# Redesigning a nanobody against a Chloroflexota thioesterase: a mutant-by-mutant review

The target is a thioesterase from a Chloroflexota bacterium; the sequence shown may be one domain of it.

Target sequence: MAKPLDPGMSVEETIETRPGMGVKHVGPVEMLSTPSMIGMMEGVCLKVLQQSLEGSITSVGYHVDVKHLAPHPVGKPVRVKSTFVNSDGRRYTFQVQAYSGEVKIGEGTHTRVAVDPSKFRQRPPGS

Starting nanobody sequence: QVQLQESGGGLVQPGGSLRLSCIASGRTSGIIVYGWFRQVPGKERTFVSGILVENDRTYYVNSVKGRFTISRDRAKNTVYLQMNSLKPEDTAVYYCAAKDIEEEKDYWGQGTQVTVSS

Modelled complex:
Amino acid sequence: MAKPLDPGMSVEETIETRPGMGVKHVGPVEMLSTPSMIGMMEGVCLKVLQQSLEGSITSVGYHVDVKHLAPHPVGKPVRVKSTFVNSDGRRYTFQVQAYSGEVKIGEGTHTRVAVDPSKFRQRPPGS
Amino acid sequence: QVQLQESGGGLVQPGGSLRLSCIASGRTSGIIVYGWFRQVPGKERTFVSGILVENDRTYYVNSVKGRFTISRDRAKNTVYLQMNSLKPEDTAVYYCAAKDIEEEKDYWGQGTQVTVSS
Repeated sequence: MAKPLDPGMSVEETIETRPGMGVKHVGPVEMLSTPSMIGMMEGVCLKVLQQSLEGSITSVGYHVDVKHLAPHPVGKPVRVKSTFVNSDGRRYTFQVQAYSGEVKIGEGTHTRVAVDPSKFRQRPPGS
Repeated sequence: QVQLQESGGGLVQPGGSLRLSCIASGRTSGIIVYGWFRQVPGKERTFVSGILVENDRTYYVNSVKGRFTISRDRAKNTVYLQMNSLKPEDTAVYYCAAKDIEEEKDYWGQGTQVTVSS
């Protein structure tokens, strides 16, 4: 690991939203979709985890448990906060929140699995 | 459960080429990495090449870069190792391996012998 993650360490990112990231109901304003909000949350978690991974190690998404609490108009920025909770060395769990201005629009957890494509568990000798 | 079966090994002269195949069967939907390893008698298996399932990003040990190419045929659930410019030092049993997102253990094939000799 290049940089260890300490529980409670957090990163916040302001992310622009663009047409296509939302849905339109009966109104003219495109509202941020749940999948797009979740994608932003995952992206911030990936960035946080990436700073502590070295060499060929990467991560893949494993689990998402997120509530979409309020609407957000596409075209305005979203603030996304990711807080590292814990890890068993393989699975890395984050708390995530998203904000439209001062309004929390989503919250939950996300777990990523670290993987080194060059390292596999070998059988014991003579087994 | 995932089963891996290698083929394509054999005897070849230095400078020659071989293509190894690894057919994956069973529950392959959770596999996130396929790899090739090799083993000479009396030593542990060592990494040769790997490929990520999600984006086909490839990885190689330095001694095979430029000579070996890992690839996949998703339709056939098959992983290949194209080995060019073979050297006597490449002589080994080659193993296909797979890593699952849920499981801590990894899957291995039975191996295929590659012998590079005059």

Residues are numbered sequentially along each chain shown. The complexes are computer models, and the effect of every swap is inferred from how confidently a structure predictor forms the interface; nothing here was measured.

## Mutant 1: V33S and K105F

This mutant pairs V33S in CDR1 with K105F in CDR3. It comes out level with the parent, here the starting design, in the prediction. The binder's V33 rests against the target's V115, P117 and F120, and the smaller, polar serine keeps only slight contact with V115 and F120. At the other site, K105 makes little more than passing contact with the target's R121, while F105 lies against R121, Q122, R123 and P124. One plausible reading is that the new aromatic contact offsets the lost greasy one, but the pair was modelled together, so the two effects cannot be separated. The parent stays as it was, with V33 and K105.

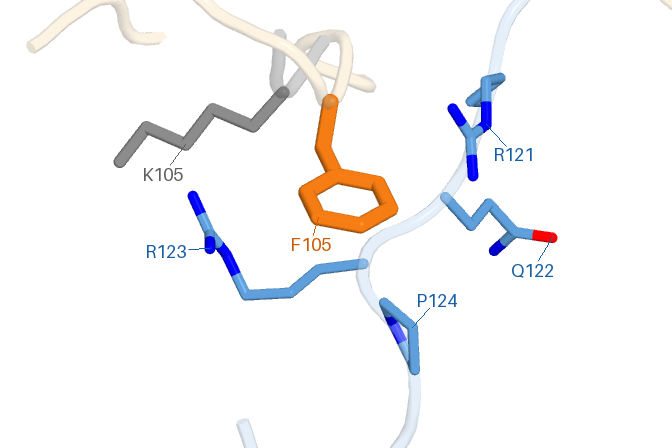
K105F beside target residues R121, Q122, R123 and P124, with the old side chain in gray, the new one in orange and the target in blue. Here and below, any dashes link polar atoms that lie close in one sampled model; some don't hold up in repeat predictions, and the text doesn't count them.

## Mutant 2: V33S and N55R

V33S returns, this time with N55R in CDR2. The combination is predicted to improve binding. S33 again gives up most of the valine's contact, touching the target's P117 and F120 only lightly. N55 has no steady partner on the target, whereas R55 hydrogen-bonds to the backbone of G39 and forms a salt bridge with E42. Nearby, the binder's R57 also gains a hydrogen bond to T58. A positive side chain suits a spot beside an acidic residue, which probably contributes to the gain, although no mutant tests N55R alone. Both swaps are carried forward, so the parent now has S33 and R55.

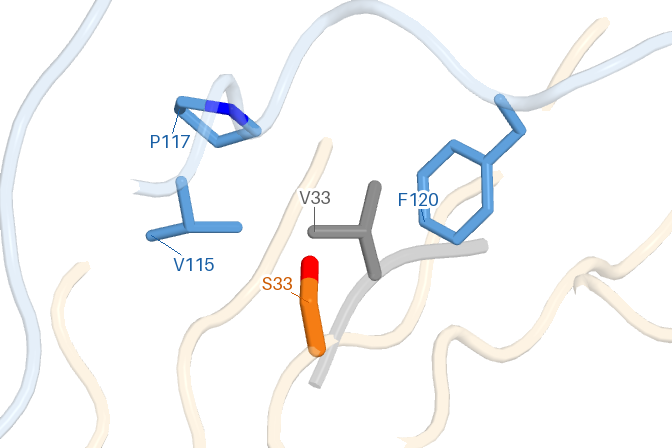
V33S beside target residues V115, P117 and F120.

## Mutant 3: I32V, D100Y and K105F

Three swaps go onto the new parent: I32V in CDR1, and D100Y and K105F in CDR3. The mutant outperforms the parent in silico. I32 packs against the target's V60 and V115, and the shorter V32 holds neither steadily. Position 100 has no steady target contact as either aspartate or tyrosine. The clear change is at 105, where a lysine that hardly meets the target becomes a phenylalanine packed on Q122, R123 and P124. A flat aromatic ring is a reasonable match for proline and for the carbon-rich part of arginine, so F105 may well help, but the same swap brought no net gain in the first mutant, and here it arrives with two others. All three are kept: the parent now has V32, S33, R55, Y100 and F105.

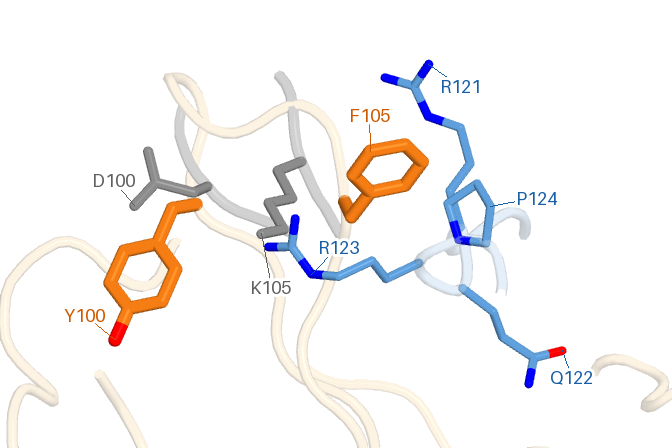
K105F and D100Y, with target residues R121, Q122, R123 and P124.

## Mutant 4: R57F and A98S

Here R57F in CDR2 joins A98S in CDR3, and the mutant underperforms in silico. In the parent, R57 does several jobs: it packs on the target's L46, hydrogen-bonds to T58 and hydrogen-bonds to the backbone of S59, despite sitting near the like-charged R112. F57 keeps the L46 contact and loses both hydrogen bonds. Position 98 touches F120 only slightly before and after. The likely cost is polar, since phenylalanine's side chain cannot hydrogen-bond as arginine's does. The parent keeps R57 and A98.

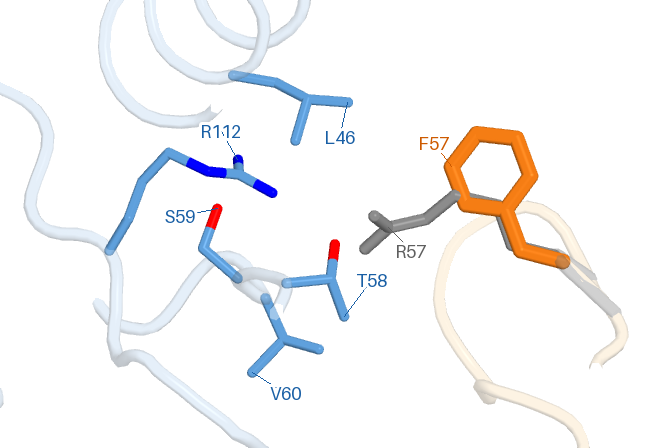
R57F beside target residues L46, T58, S59, V60 and R112.

## Mutant 5: S33W and E102Y

S33W places a large aromatic in CDR1, and E102Y replaces an acid in CDR3. Together they are predicted to weaken binding greatly. In the parent, S33 lies lightly against the target's P117 and F120, and E102 hydrogen-bonds to Y62. The model cannot settle on a placement for the mutant, so its new contacts cannot be read. Tryptophan is far bulkier than serine, and crowding in CDR1 is one possible cause; the loss of E102's charge is another. Neither swap is adopted.

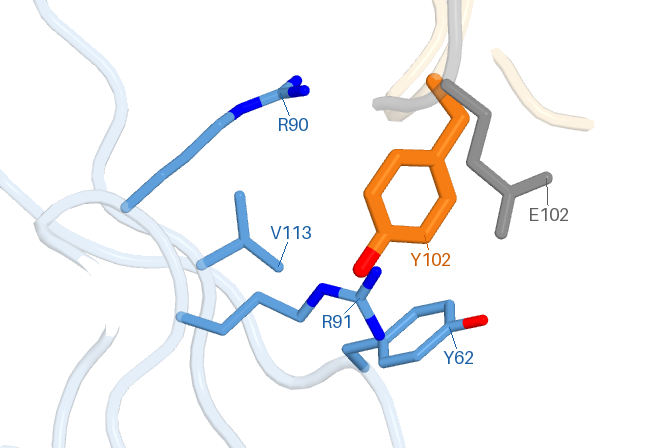
E102Y in the region of target residues Y62, R90, R91 and V113.

## Mutant 6: G35E and R55I

G35E, at the end of CDR1, is combined with R55I in CDR2. The prediction puts this mutant far behind the parent. G35 only grazes the target's F120, while R55 hydrogen-bonds to the backbone of G39. Once more the modelled complex is too uncertain to yield reliable contacts. Isoleucine cannot replace arginine's hydrogen bond, and glutamate brings both bulk and charge to a position that had no side chain, so either swap could be harmful. The parent retains G35 and R55.

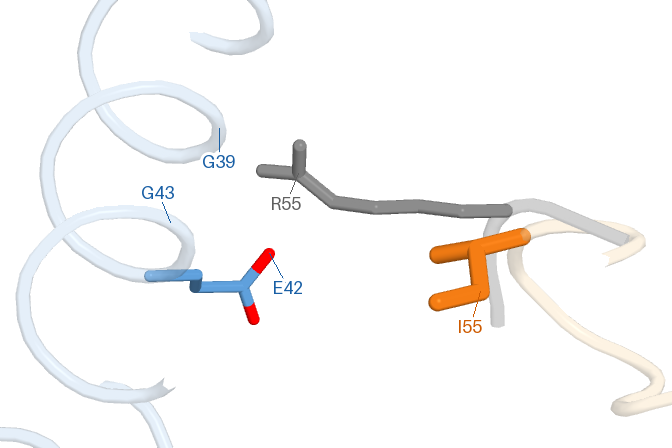
R55I near target residues G39, E42 and G43, with the mutant laid onto the parent's pose.

## Mutant 7: S33W, A98Y and D106Y

Three positions change to aromatics: S33W in CDR1, with A98Y and D106Y in CDR3. The set is expected to hurt binding badly. S33 and A98 make only light contact in the parent, but D106 is busy: it packs on the target's F120, hydrogen-bonds through its side chain to the backbone of R121, and shares a backbone-to-backbone hydrogen bond with the same residue. The model finds no dependable arrangement for the triple mutant. Added bulk at three sites is a sensible suspect, though the prediction does not show which one matters most. The parent is unchanged.

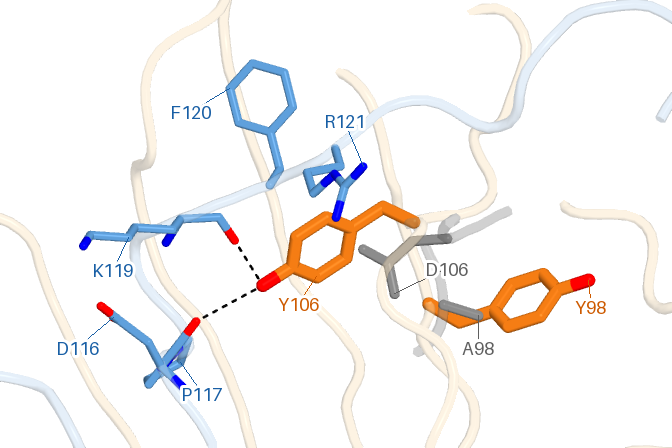
D106Y and A98Y near target residues D116, P117, K119, F120 and R121.

## Mutant 8: G50P and A97G

G50P in CDR2 comes with A97G in CDR3, and the pair is predicted to bind more weakly. P50 gains something, packing on the target's P117 where G50 had only brushed it. G97 loses something, since A97's methyl group packs on F120 and glycine has no side chain to do so. Elsewhere, the binder's F37 loses its contact with K119 and R45 its contact with Q122, while L52 moves from V60 to T58. The lost contacts plausibly outweigh the new proline contact. G50 and A97 stay in the parent.

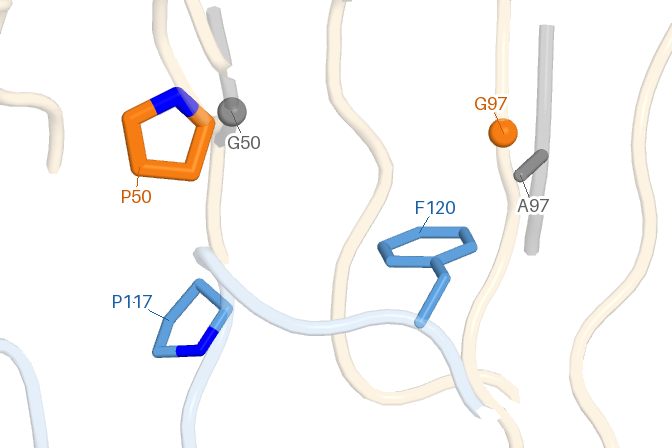
G50P and A97G beside target residues P117 and F120.

## Mutant 9: E54F, E104P and F105E

This mutant carries E54F in CDR2, and E104P and F105E in CDR3. It falls far behind the parent in the prediction. E54 forms a salt bridge with the target's R112, hydrogen-bonds to the backbone of G61 and packs on V60, even with the like-charged E42 close by; F54 holds no steady contact. P104 loses the backbone hydrogen bond that E104 makes to R121. E105 gains a salt bridge with R123 but gives up the packing of F105 on Q122, R123 and P124. One new charge pair seems not to repay so many losses, although their individual shares are unknown. None of the three is kept.

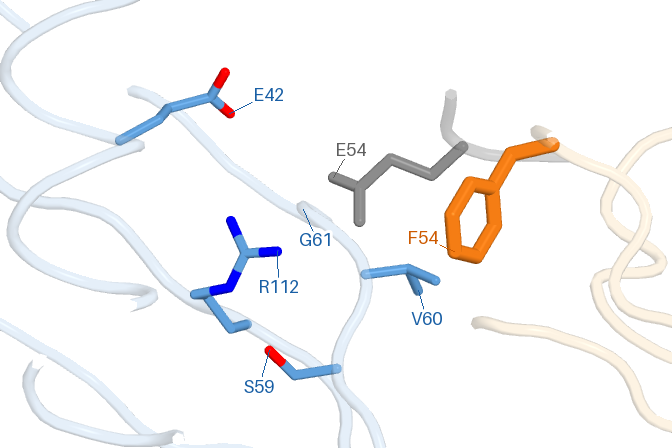
E54F beside target residues E42, S59, V60, G61 and R112.

## Mutant 10: R57W and K99F

R57W in CDR2 and K99F in CDR3 each trade a positive side chain for an aromatic one. The mutant is predicted to bind much more weakly. It puts at risk R57's hydrogen bonds to the target's T58 and to the backbone of S59, along with K99's hydrogen bond to the backbone of K119. The resulting pose is too poorly defined to show what replaces them. Neither aromatic can reproduce the long, charged reach of the residue it replaces, which may explain part of the drop. The parent keeps R57 and K99.

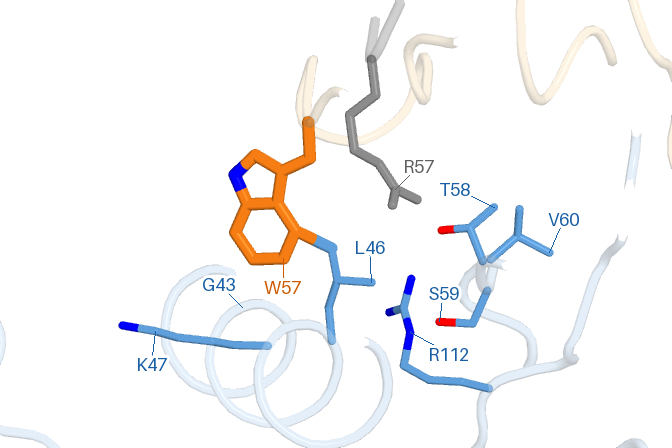
R57W near target residues G43, L46, K47, T58, S59, V60 and R112.

## Mutant 11: L52Y, Y59F and K99M

L52Y and Y59F alter CDR2, and K99M alters CDR3. Binding is predicted to be greatly impaired, which the contacts alone would not suggest. Y52 touches more of the target than L52 did, reaching T58, V60, V115 and P117 instead of V60 alone. F59 keeps P117 and adds T58. M99 still packs on F120 and adds V115, but K99's hydrogen bond to the backbone of K119 is gone. That lost polar contact is the clearest debit, yet it hardly seems enough to account for so large a fall. The parent carries on unaltered.

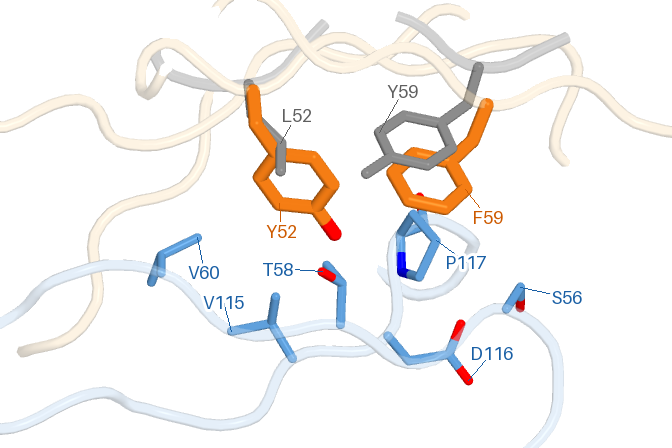
L52Y and Y59F beside target residues S56, T58, V60, V115, D116 and P117.

## Mutant 12: S33G and D106P

S33G in CDR1 is tried alongside D106P in CDR3. The mutant comes out far behind in the prediction. G33 drops the faint contact S33 had with the target's P117 and F120. P106 still packs on F120 but loses both of D106's hydrogen bonds to R121, the one from its side chain and the one between backbones. Proline has no polar side chain and a restricted backbone, so it is poorly suited to replace them. S33 and D106 remain in the parent.

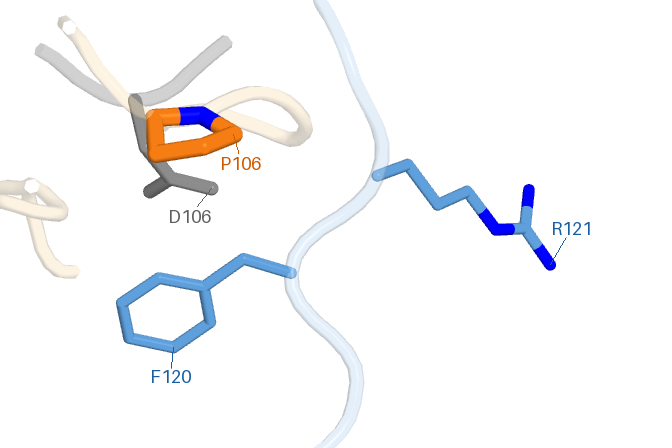
D106P beside target residues F120 and R121.

## Mutant 13: R57S and Y59F

Both swaps, R57S and Y59F, fall in CDR2. This mutant is expected to bind less well than the parent. S57 has no steady contact, so the packing on the target's L46 and the hydrogen bonds to T58 and to the backbone of S59 all disappear. F59 holds on to P117 and also packs on T58. Serine is polar but much shorter than arginine, and probably cannot span the same distance. Neither change is carried forward.

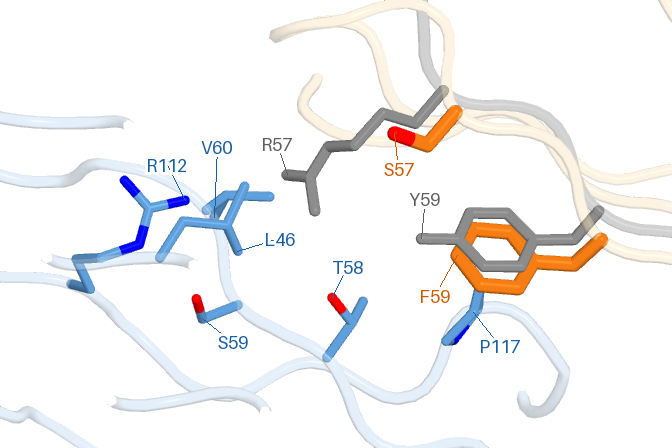
R57S and Y59F beside target residues L46, T58, S59, V60, R112 and P117.

## Mutant 14: G35Q, G50L and D106T

G35Q in CDR1, G50L in CDR2 and D106T in CDR3 are modelled together. The predicted loss of binding is large. The two glycines make only light contact in the parent, G35 with the target's F120 and G50 with P117, whereas D106 packs on F120 and hydrogen-bonds to R121. The mutant's pose is not reliable enough to compare. Side chains added where glycine left room, and the loss of aspartate's charge, are both possible causes. The parent stands.

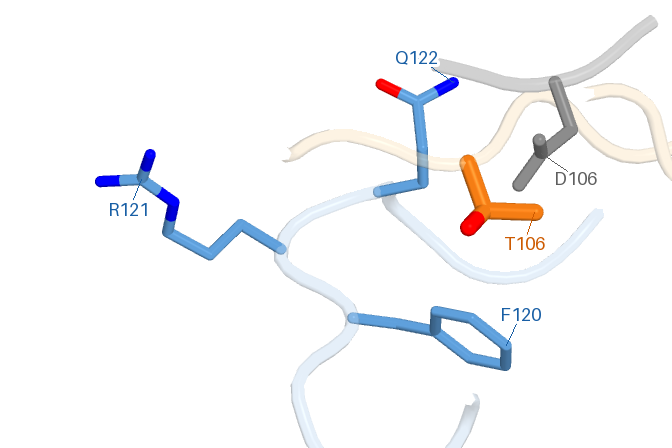
D106T near target residues F120, R121 and Q122.

## Mutant 15: R55N, K99M and F105T

R55N reverts a CDR2 position to its starting residue, while K99M and F105T change CDR3. The mutant is predicted to bind far more weakly. N55 loses the hydrogen bond to the backbone of the target's G39. M99 packs on R90, V115 and F120 but no longer hydrogen-bonds to the backbone of K119. T105 only skims R121, where F105 had covered Q122, R123 and P124. Threonine is too small to offer an aromatic surface, and each of the three sites loses a contact of its own, so the blame is probably shared. R55, K99 and F105 all stay.

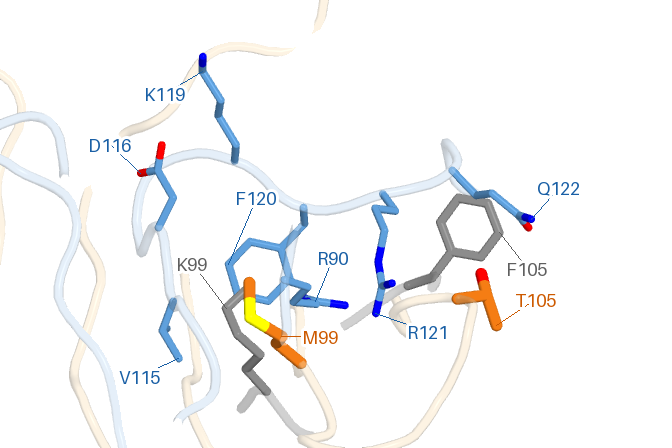
K99M and F105T beside target residues R90, V115, D116, K119, F120, R121 and Q122.

## Mutant 16: A97T and D106G

A97T and D106G both lie in CDR3. The prediction places the mutant well behind the parent. T97 packs on the target's F120 just as A97 did. G106 keeps the backbone-to-backbone hydrogen bond with R121 but loses the side-chain one, along with the packing on F120. Further away, K99, E102 and W108 each lose a hydrogen bond, to K119, Y62 and R121 respectively. Glycine has no side chain to make D106's contacts, and its flexibility may loosen the loop as well. The parent is left alone.

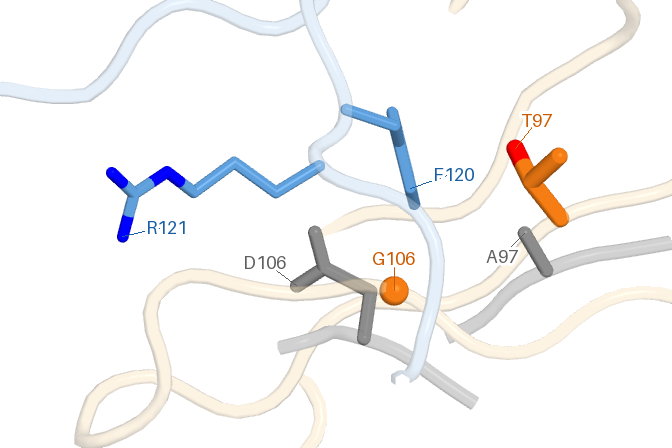
D106G and A97T beside target residues F120 and R121.

## Mutant 17: E54H and R55L

E54H and R55L replace two neighboring charged residues in CDR2. Binding is predicted to suffer heavily. H54 has no steady contact, so the salt bridge with the target's R112, the hydrogen bond to the backbone of G61 and the packing on V60 are all lost. L55 likewise fails to replace R55's hydrogen bond to the backbone of G39. Histidine lacks glutamate's negative charge, and leucine cannot hydrogen-bond through its side chain, which fits the decline. Both original residues remain in the parent.

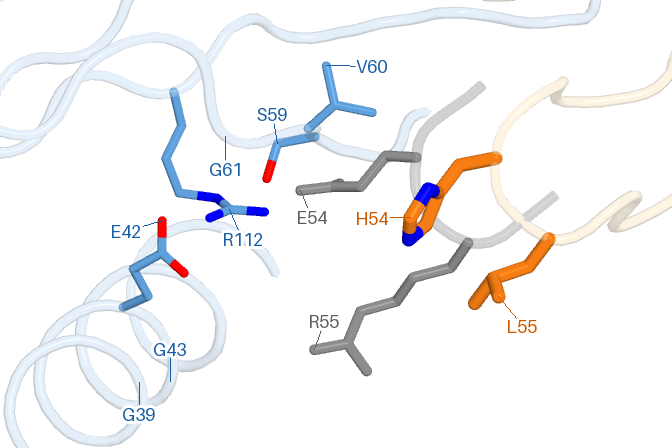
E54H and R55L beside target residues G39, E42, G43, S59, V60, G61 and R112.

## Mutant 18: E54Q and R57Q

E54Q and R57Q turn two charged CDR2 residues into neutral glutamines. The mutant is predicted to bind much more weakly. Q54 is close in size to glutamate yet holds none of its steady contacts, including the salt bridge with the target's R112. Q57 likewise loses L46, T58 and the backbone of S59. R55 lets go of the G39 backbone and ends up near the like-charged R112. Losing the negative charge that pairs with R112 is a likely part of the problem. Neither glutamine is adopted.

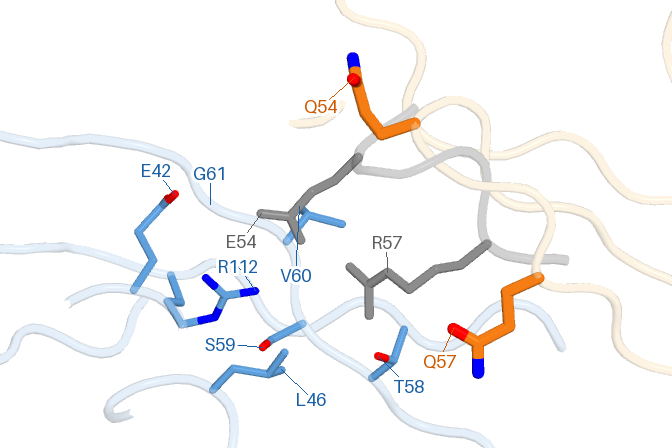
E54Q and R57Q beside target residues E42, L46, T58, S59, V60, G61 and R112.

## The best design

The best design overall is the parent formed at the third mutant. It differs from the start by I32V, V33S, N55R, D100Y and K105F, and is predicted to bind far more tightly than the starting nanobody.

Final nanobody sequence: QVQLQESGGGLVQPGGSLRLSCIASGRTSGIVSYGWFRQVPGKERTFVSGILVERDRTYYVNSVKGRFTISRDRAKNTVYLQMNSLKPEDTAVYYCAAKYIEEEFDYWGQGTQVTVSS

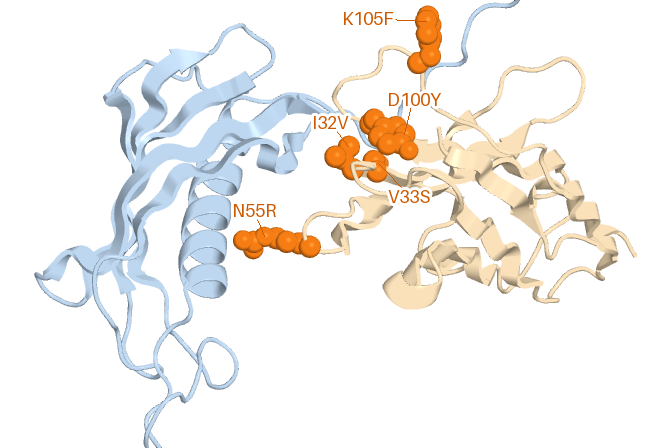
The whole final complex, with the target in pale blue, the nanobody in pale orange and the side chains that differ from the start shown as orange spheres.

## What this target wants from a binder

The predictions favor a charged, hydrogen-bonding CDR2. Position 54 wants a negative side chain facing the target's R112: phenylalanine, histidine and glutamine all lose the salt bridge and all fall far behind, though always with partner swaps. Position 57 wants arginine, which combines packing on L46 with hydrogen bonds to T58 and S59; phenylalanine, tryptophan, serine and glutamine all do worse in company. Arginine also looks best at 55, near G39 and E42, with the same caution.

In CDR3, the predictions favor aspartate at 106, where it packs on F120 and hydrogen-bonds to R121. Tyrosine, proline, threonine and glycine each appear in mutants that fall far behind. Lysine at 99 appears useful for its hydrogen bond to the backbone of K119, since phenylalanine and methionine both feature in large losses. An aromatic at 105 suits the stretch from Q122 to P124, but its benefit is less certain, because one of its two trials showed no net gain.

Small residues seem safest where the binder passes close to the target: glycine at 35 and 50, alanine at 97 and 98, and serine at 33, where tryptophan twice accompanied an unsettled pose. F37, F47, I101 and W108 also line the modelled interface but were never varied, so keeping them is the cautious choice.

Above all, the predictions advise against giving up a charged contact for extra packing. Several mutants gained greasy contacts and still fell behind. Because every mutant combined swaps, testing single changes at 54, 55, 99, 105 and 106 would show which of these lessons stand on their own.